An aspartate, paired with a second one in a surface loop, marks this site on a bacterial polyketide cyclase. The binder is an antibody Fv. All structures and outcomes here are computed, and none is measured.

Target: MKGGCMAHPGSNSFKHLVEKWAEAYNSHNADAIAELYHDDAVNTQIPYPSPVQGREGIRAVYKKTFQAFPDIRLEVEKLLENGDGAAIEWVFKGTMSGDFAGHPPTGRGFNMRGCEVFQFREGKIISQHGYWDKQTMFSQLGI

Starting design: VH: QVQLQESGPGLVAPSQSLSITCTVSGFSLTDSGVNWVRQPPGKGLEWLGMIRSDGETYYNSALKSRLSISKDNSKSQVFLKMNSLHTDDTARYYCARNNGGIMGYWGQGTTVTVSS VL: DIVLTQSPASLSASVGETVTITCRASGNIYEQLAWYQQKQGKSPQLLVYYADSLKDGVPSRFSGSGSGTQYSLKINSLQPDDFGSYYCQHINFTPTFGGGTKLEIK

This is the structural model for those sequences.
């Protein structure tokens, strides 16, 4: 061991960055969550055919999400990290009070599990993949 | 502050190659990509291709065999090359900053005429 | 590749009128759509992205809407500076443009 205090857990740890992301998500602040991404970041939600590119596109999608599900809540249940990223298991809950996925609001809720994989560059998200079951969510929402 | 400027040959003969340079300022090519778009006289916009900040390239599938996009990050320059020109390639050629697939900043464009 | 069909191809209107331009996609594009304005002799300029988000500095009389395969750009109370061509664009790694709508003074 090179000394008793070789590791410096910093404010830039991947766990800390994921916690900031989850906090911004749960505050429903699209501006705050968008600032956690690189300008050239890509958010790929596997159930959808096209990724969302760039900070401004990501901001727009979060804004629409929070409008559709004003009570949406994310809980991080497990977090694993390595040299350039983190993976989480999450639970999402929300009520469809606005238009979503081309459907008018149903007033129904969802409660489902999934996984998010993040890669970071210089303390910001550069890549994000969401792995979750579209059929489970849509069946719960009645769409 | 973000600016892009195209520089091209003006007049080119059929069957030859086109080379256009896009010089950028106000952003780094290591942070944002650049799109190429053309517009024939009196016609609409046609996307040609894009080079990302990491150097990965994407091309219009109909033109892919004739196109090559490259860049020099240190010179803040992006290069478009198109081979085997015909008169249908006469157009105004633009470069535009790629911001997540959105083109918020455009150059003024340069006109290329393909004529014998 | 997604094909975007704009309508109408051309439109005449007077200053002060309200107009709507449509863009129909060949498949669901999940609001990944941008709108551009191009004045004669000028470069295109971004107006709207992700269907309904207005670019900073664009007047609020412009608005976008739509979902799935059907999208619209609405221009309230036309001004002289609004005449020109309008293009929709599918936002992806290999974007495509609609054919354009030319807006002319009546």
């Amino acid at each position: 061991m090179k000394g008793g205090c070789m590791a410096h857990p910093g404010s830039n740890s991947f766990k800390h960055l994921v916690e900031k992301w989850a906090e911004a998500y749960n505050s429903h602040n699209a501006d705050a969550i968008a600032e956690l991404y690189h300008d050239d970041a890509v958010n790929t939600q596997i159930p959808y055919p096209s990724p969302v590119q760039g900070r401004e596109g990501i901001r727009a999608v979060y804004k629409k999400t929070f409008q559709a599900f004003p009570d949406i809540r994310l809980e991080v249940e497990k977090l694993l990290e390595n040299g350039d990223g983190a993976a989480i298991e999450w639970v999402f809950k929300g009520t469809m009070s606005g238009d979503f996925a081309g459907h008018p609001p149903t007033g129904r809720g969802f409660n489902m599990r999934g996984c998010e994989v993040f890669q970071f560059r210089e303390g910001k998200i550069i890549s994000q993949h969401g792995y979750w079951d579209k059929q489970t969510m849509f069946s719960q929402l009645g769409i | 502050q973000v600016q892009l400027q195209e520089s091209g040959p003006g007049l080119v003969a059929p069957s030859q190659s086109l080379s256009i340079t896009c010089t950028v300022s106000g952003f780094s090519l290591t942070d944002s990509g650049v799109n190429w778009v053309r517009q024939p006289p009196g016609k609409g916009l046609e996307w040609l291709g894009m080079i990302r900040s990491d150097g990965e390239t994407y091309y219009n599938s109909a033109l892919k065999s004739r196109l090559s996009i490259s860049k020099d990050n240190s010179k803040s320059q992006v290069f478009l090359k198109m081979n085997s020109l015909h008169t249908d390639d006469t157009a105004r050629y633009y470069c535009a900053r790629n911001n997540g697939g959105i083109m918020g900043y455009w150059g003024q464009g340069t006109t290329v005429t393909v004529s014998s | 590749d997604i094909v975007l069909t704009q309508s109408p191809a051309s439109l005449s209107a007077s200053v002060g009128e309200t107009v709507t331009i449509t863009c129909r996609a060949s498949g669901n594009i999940y609001e990944q759509l941008a709108w551009y304005q191009q004045k004669q002799g000028k470069s295109p300029q971004l107006l709207v992205y992700y269907a309904d988000s207005l670019k900073d500095g664009v007047p609020s009389r412009f608005s976008g809407s739509g979902s799935g395969t059907q999208y619209s750009l609405k221009i309230n109370s036309l001004q002289p500076d609004d005449f020109g061509s309008y293009y929709c664009q599918h936002i992806n790694f290999t974007p495509t443009f609609g054919g354009g709508t030319k807006l002319e003074i009546k």

Numbering is sequential along each chain. Binder residues are marked heavy or light; unmarked residues, such as the aspartates D39 and D40, are the target's. Each trial mutates the best design so far, called the parent.

## Trial 1: light Q32N

Light Q32, in CDR-L1, hydrogen-bonds to the P51 backbone. The variant loses predicted affinity and is dropped. No reliable pose emerges; asparagine may be too short to reach that backbone.

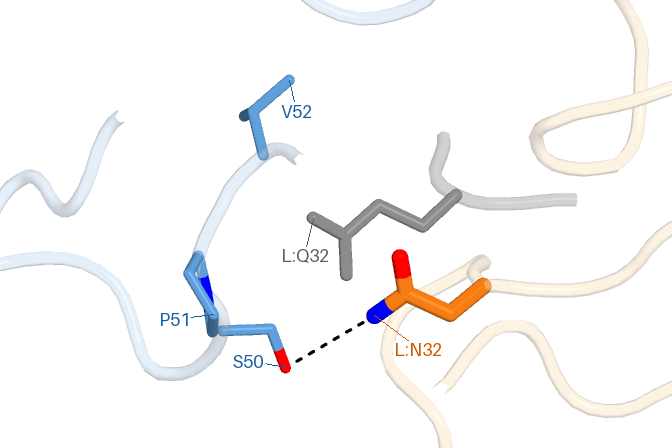
Light Q32N near S50, P51 and V52, with the old side chain gray, the new one orange and the target blue. Here and below, any dashes link polar atoms that lie close in one sampled model; a bond that most other predictions lack is treated as absent in the text.

## Trial 2: heavy N99S + light Q32R

Heavy N99, in CDR-H3, grazes D39 and E56, while light Q32 bonds to the P51 backbone. The predicted effect on binding is an improvement, and this becomes the parent.

Heavy S99 hydrogen-bonds to D39 and the backbone of R55 and E56. Light R32 bonds to the backbone of both S50 and P51. Serine probably fits closer and arginine reaches further, but their contributions cannot be separated.

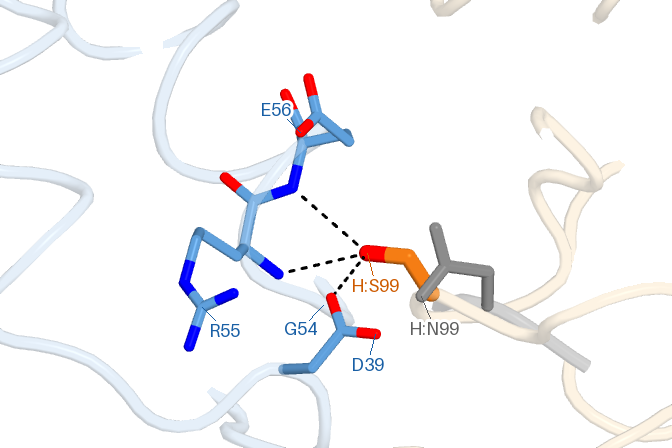
Heavy N99S near D39, R55 and E56.

## Trial 3: heavy S32Y + heavy S99D

Heavy S32, in CDR-H1, and heavy S99 both hydrogen-bond to D39. Carrying these mutations, the binder is predicted to bind worse than the parent, which stays.

The pose shifts, heavy Y32 only brushes D39, and heavy D99 holds no stable contact. Repulsion of the new carboxylate by D39 and E56 is a plausible cause.

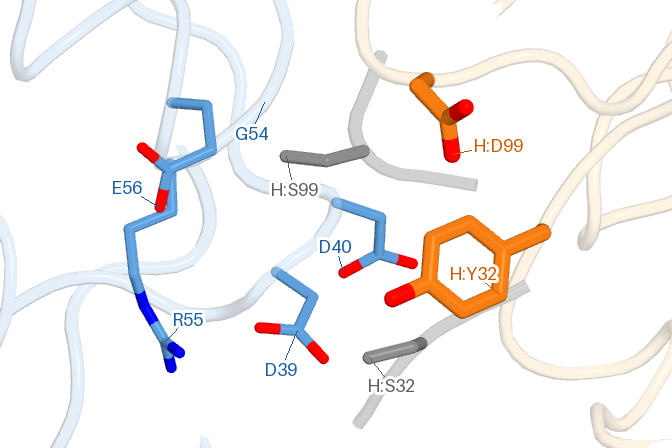
Heavy S32Y + heavy S99D near D39, R55 and E56.

## Trial 4: heavy G100L + light D52E

Heavy G100, in CDR-H3, lightly touches D39, Q53 and G54. Light D52, in CDR-L2, forms a salt bridge with K64. The pair reads as a large loss for predicted binding and is discarded.

The binder cannot be placed with confidence. Leucine may crowd a space that suits glycine, or the longer glutamate may misalign the bridge.

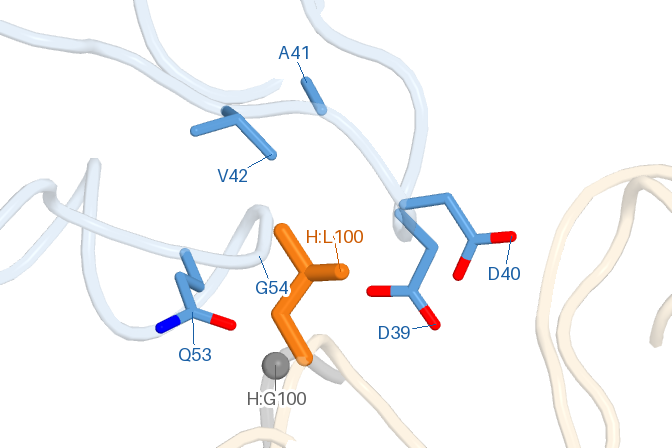
Heavy G100L laid onto the parent's pose, near D39, Q53 and G54.

## Trial 5: light Y49K + light Y50E

Light Y49, in the framework, rests against E56 and A60, and light Y50, in CDR-L2, against V52 and G57. Predicted affinity falls sharply, so the parent stays.

Neither new residue keeps a lasting contact. Flexible, charged side chains probably cannot replace the broad rings lying against this helix.

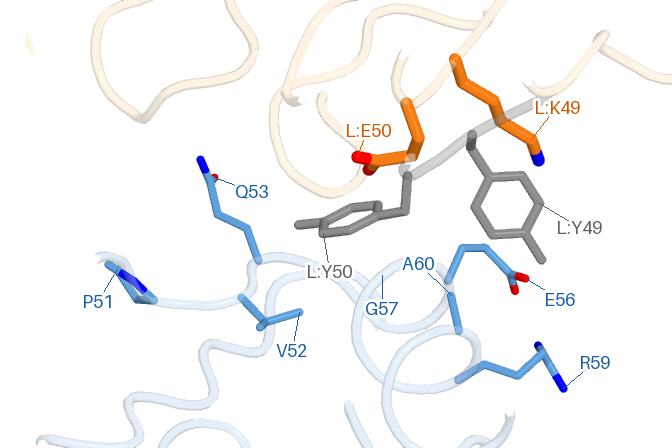
Light Y49K + light Y50E near V52, E56, G57 and A60.

## Trial 6: heavy S32Y

Heavy S32 packs against D39 and hydrogen-bonds to it. Judged against the parent, the mutation improves modelled binding and is carried forward.

Heavy Y32 lies against D39 and R55 and hydrogen-bonds to R55, apparently outweighing hydrogen bonds lost nearby. This design differs from trial 3 only at heavy 99, which ties that loss to heavy S99D.

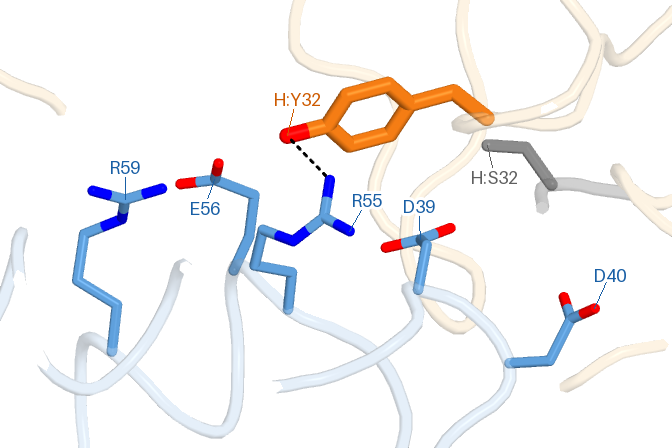
Heavy S32Y near D39 and R55.

## Trial 7: heavy Y32Q + light Y50D

Heavy Y32 contacts D39 and R55, and light Y50 covers V52 and G57. With both replaced, the binder is expected to bind far worse, and the parent is kept.

There is no dependable pose to inspect. Losing aromatic packing on both chains is a likely reason, though either mutation could dominate.

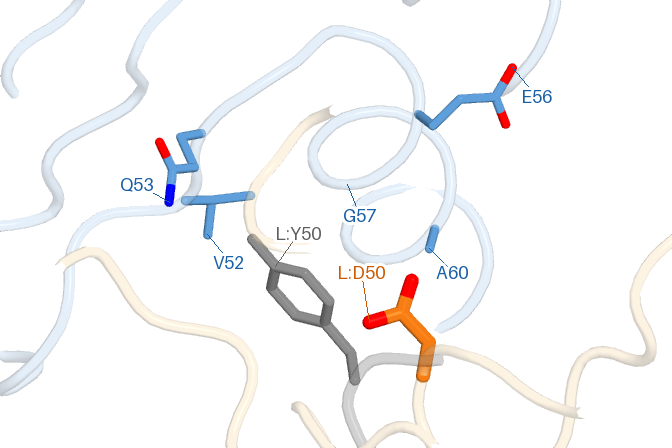
Light Y50D near V52, G57 and A60.

## Trial 8: heavy G33K + heavy N98I

Heavy G33, in CDR-H1, and heavy N98, in CDR-H3, each just reach D39. The pair amounts to a loss for predicted binding and is not kept.

Heavy K33 nevertheless forms salt bridges with D39 and D40, while heavy I98 remains marginal and light Y50 loses its packing against V52. These contacts do not readily explain the result.

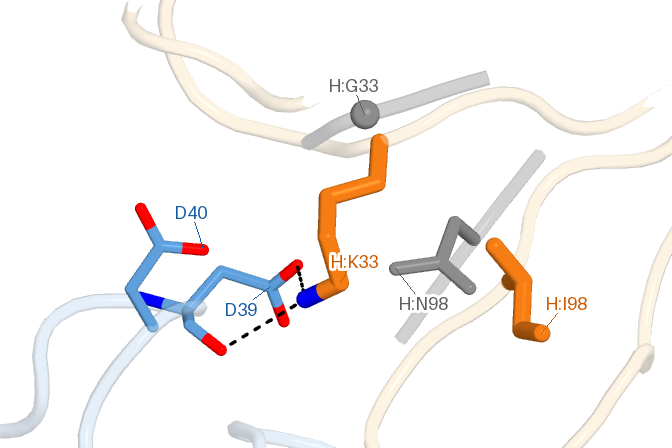
Heavy G33K + heavy N98I near D39 and D40.

## Trial 9: heavy D31Q

Heavy D31, in CDR-H1, skims D39 and R55. The variant shows lower predicted affinity and is set aside. Heavy Q31 makes similarly faint contacts, now including K124, so the cause is unclear.

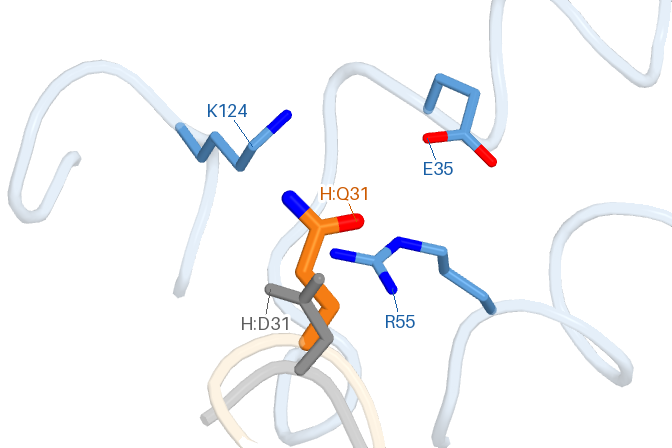
Heavy D31Q near E35, R55 and K124.

## Trial 10: heavy S53R + light F93L

Heavy S53, in CDR-H2, hydrogen-bonds to D40, and light F93, in CDR-L3, grazes Q53. The computed effect on binding is an improvement, making this the parent.

Heavy R53 forms a salt bridge with D40, hydrogen-bonds to H38 and packs against both. Light L93 still only grazes Q53. The contacts point to the arginine, whose charge complements the acidic loop, but no variant isolates it.

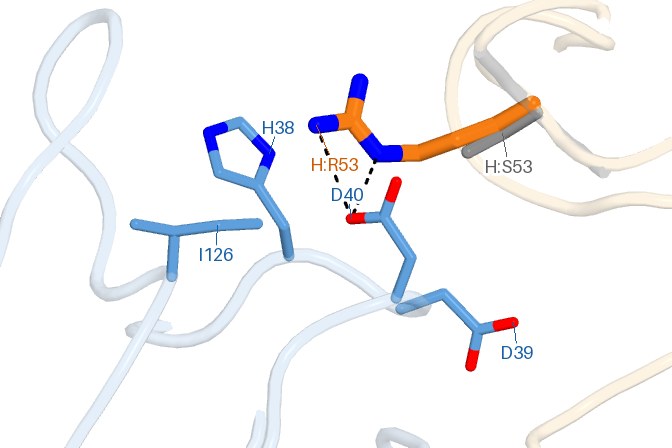
Heavy S53R near H38, D39 and D40.

## Trial 11: heavy I102H

Heavy I102, in CDR-H3, sits against E56. Carrying histidine here, the binder is predicted to bind far worse than the parent, which stays.

Heavy H102 has no consistent contact, and the pose shifts, parting heavy Y32 from R55 and breaking the salt bridge from heavy R52 to D40. Isoleucine's nonpolar packing may help seat the heavy chain.

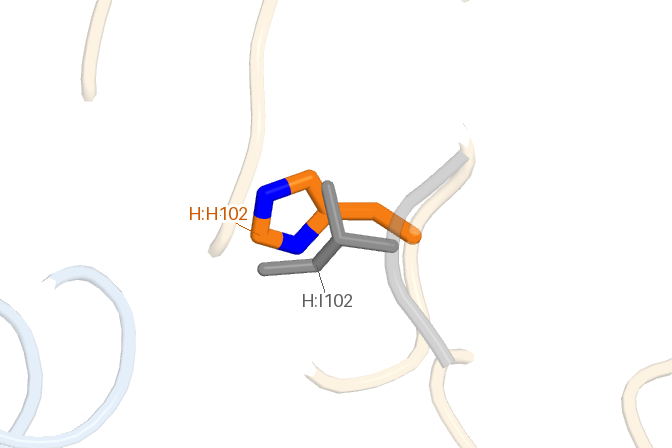
Heavy I102H, with the parent laid onto the new pose and no target residue close enough to draw.

## Trial 12: light Y49W + light D52S

Light Y49 now rests on A60, and light D52 pairs with K64. These mutations come out as a large loss for modelled binding and are dropped.

The pose is uncertain. Tryptophan may be too bulky beside the helix, and serine cannot supply the charge that matches K64.

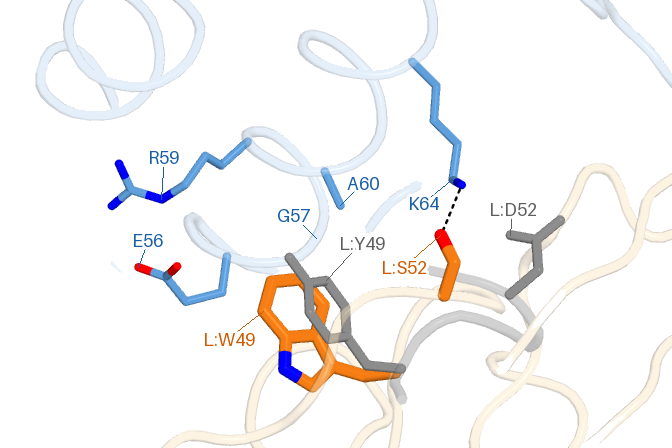
Light Y49W + light D52S near E56, A60 and K64.

## Trial 13: heavy Y32L + light Y30W

Heavy Y32 engages D39 and R55, while light Y30, in CDR-L1, lies against P49 and S50. Predicted affinity drops steeply, leaving the parent in place.

In a shifted pose, light W30 packs against Y48, P49 and A101, heavy L32 has no stable contact, and heavy R52 loses its bridge to D40. The larger ring may draw the binder aside while leucine loosens its hold on the acidic loop.

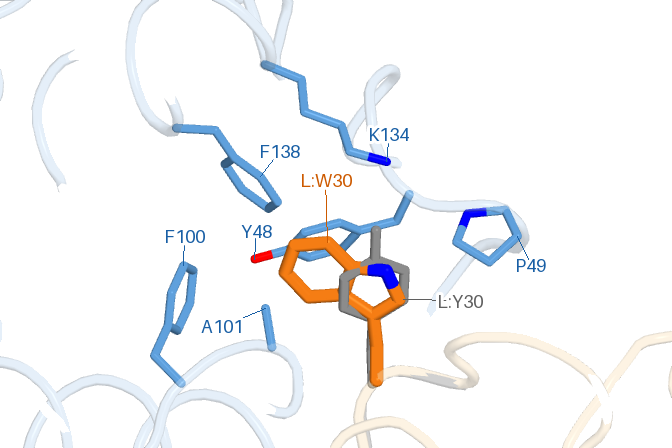
Light Y30W near Y48, P49 and A101, with the parent laid onto the new pose.

## Trial 14: heavy S99E + light D56G

Heavy S99 bonds to D39 and the backbone of R55 and E56. Light D56, in CDR-L2, forms a salt bridge with K63. The predicted effect is a large reduction in binding, and neither mutation is kept.

The binder adopts a different pose, with heavy E99 brushing Q53 and light G56 making no steady contact. An acid at heavy 99 again looks unfavorable, though the lost bridge may also matter.

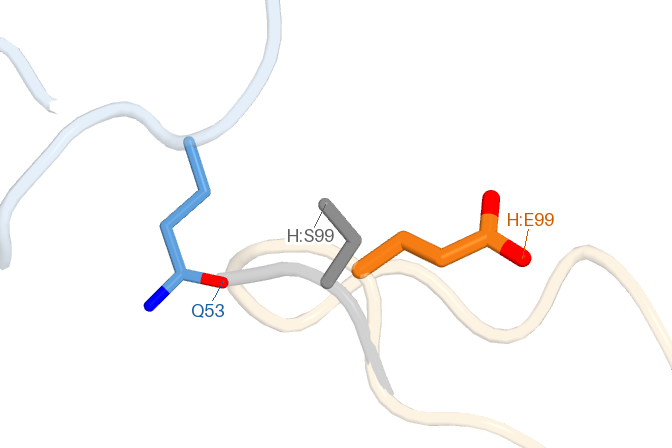
Heavy S99E near Q53, with the parent laid onto the new pose.

## Trial 15: heavy S99E + light Y49F

Heavy S99 links D39, R55 and E56, and light Y49 touches A60. With this pair, the binder is expected to bind far worse, so the parent stands.

The pose shifts: light F49 packs against E56, heavy E99 hardly reaches Q53, and heavy Y32 loses its packing on D39 and R55. Every variant with an acid at heavy 99 fares worse, consistent with repulsion by D39 and E56.

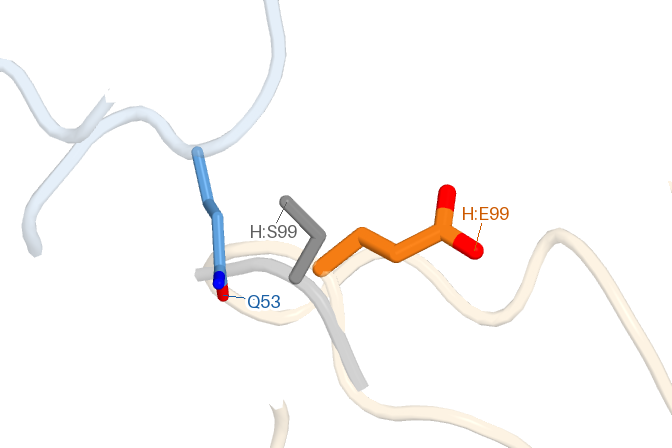
Heavy S99E beside Q53, with the parent overlaid on the new pose.

## What the predictions favor

The best design comes from trial 10 and carries heavy S32Y + heavy S53R + heavy N99S + light Q32R + light F93L. Its predicted binding is far better than the starting design's, and its interface is confidently modelled.

Final design: VH: QVQLQESGPGLVAPSQSLSITCTVSGFSLTDYGVNWVRQPPGKGLEWLGMIRRDGETYYNSALKSRLSISKDNSKSQVFLKMNSLHTDDTARYYCARNSGGIMGYWGQGTTVTVSS VL: DIVLTQSPASLSASVGETVTITCRASGNIYERLAWYQQKQGKSPQLLVYYADSLKDGVPSRFSGSGSGTQYSLKINSLQPDDFGSYYCQHINLTPTFGGGTKLEIK

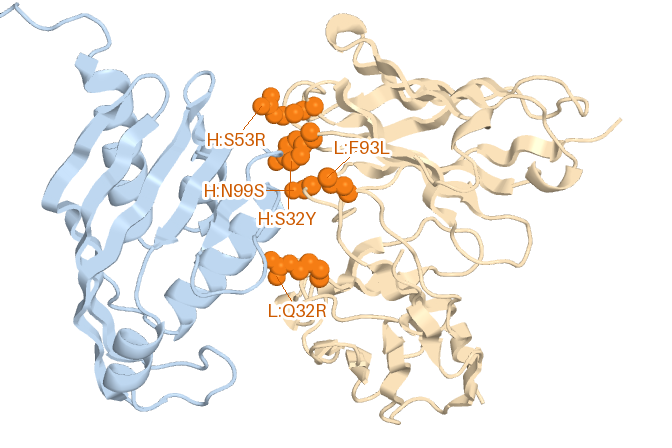
The final complex, with the target pale blue, the binder pale orange and side chains that differ from the start as orange spheres.

Around the acidic loop, the predictions favor arginines at heavy 52 and 53 facing D40, tyrosine at heavy 32 across D39 and R55, and a small, neutral hydrogen-bonding residue at heavy 99. Along the helix, they favor isoleucine at heavy 102, tyrosines at light 49 and 50, and aspartates at light 52 and 56 opposite K64 and K63. The P49–P51 loop suits tyrosine at light 30 and a long hydrogen-bond donor, such as arginine, at light 32. Many of these preferences rest on paired mutations or on contacts alone.

The predictions argue against acids at heavy 99, histidine at heavy 102, charged replacements for the light-chain tyrosines on the helix, and possibly bulk at heavy 100. Extra salt bridges to D39 and D40 do not by themselves ensure better predicted binding.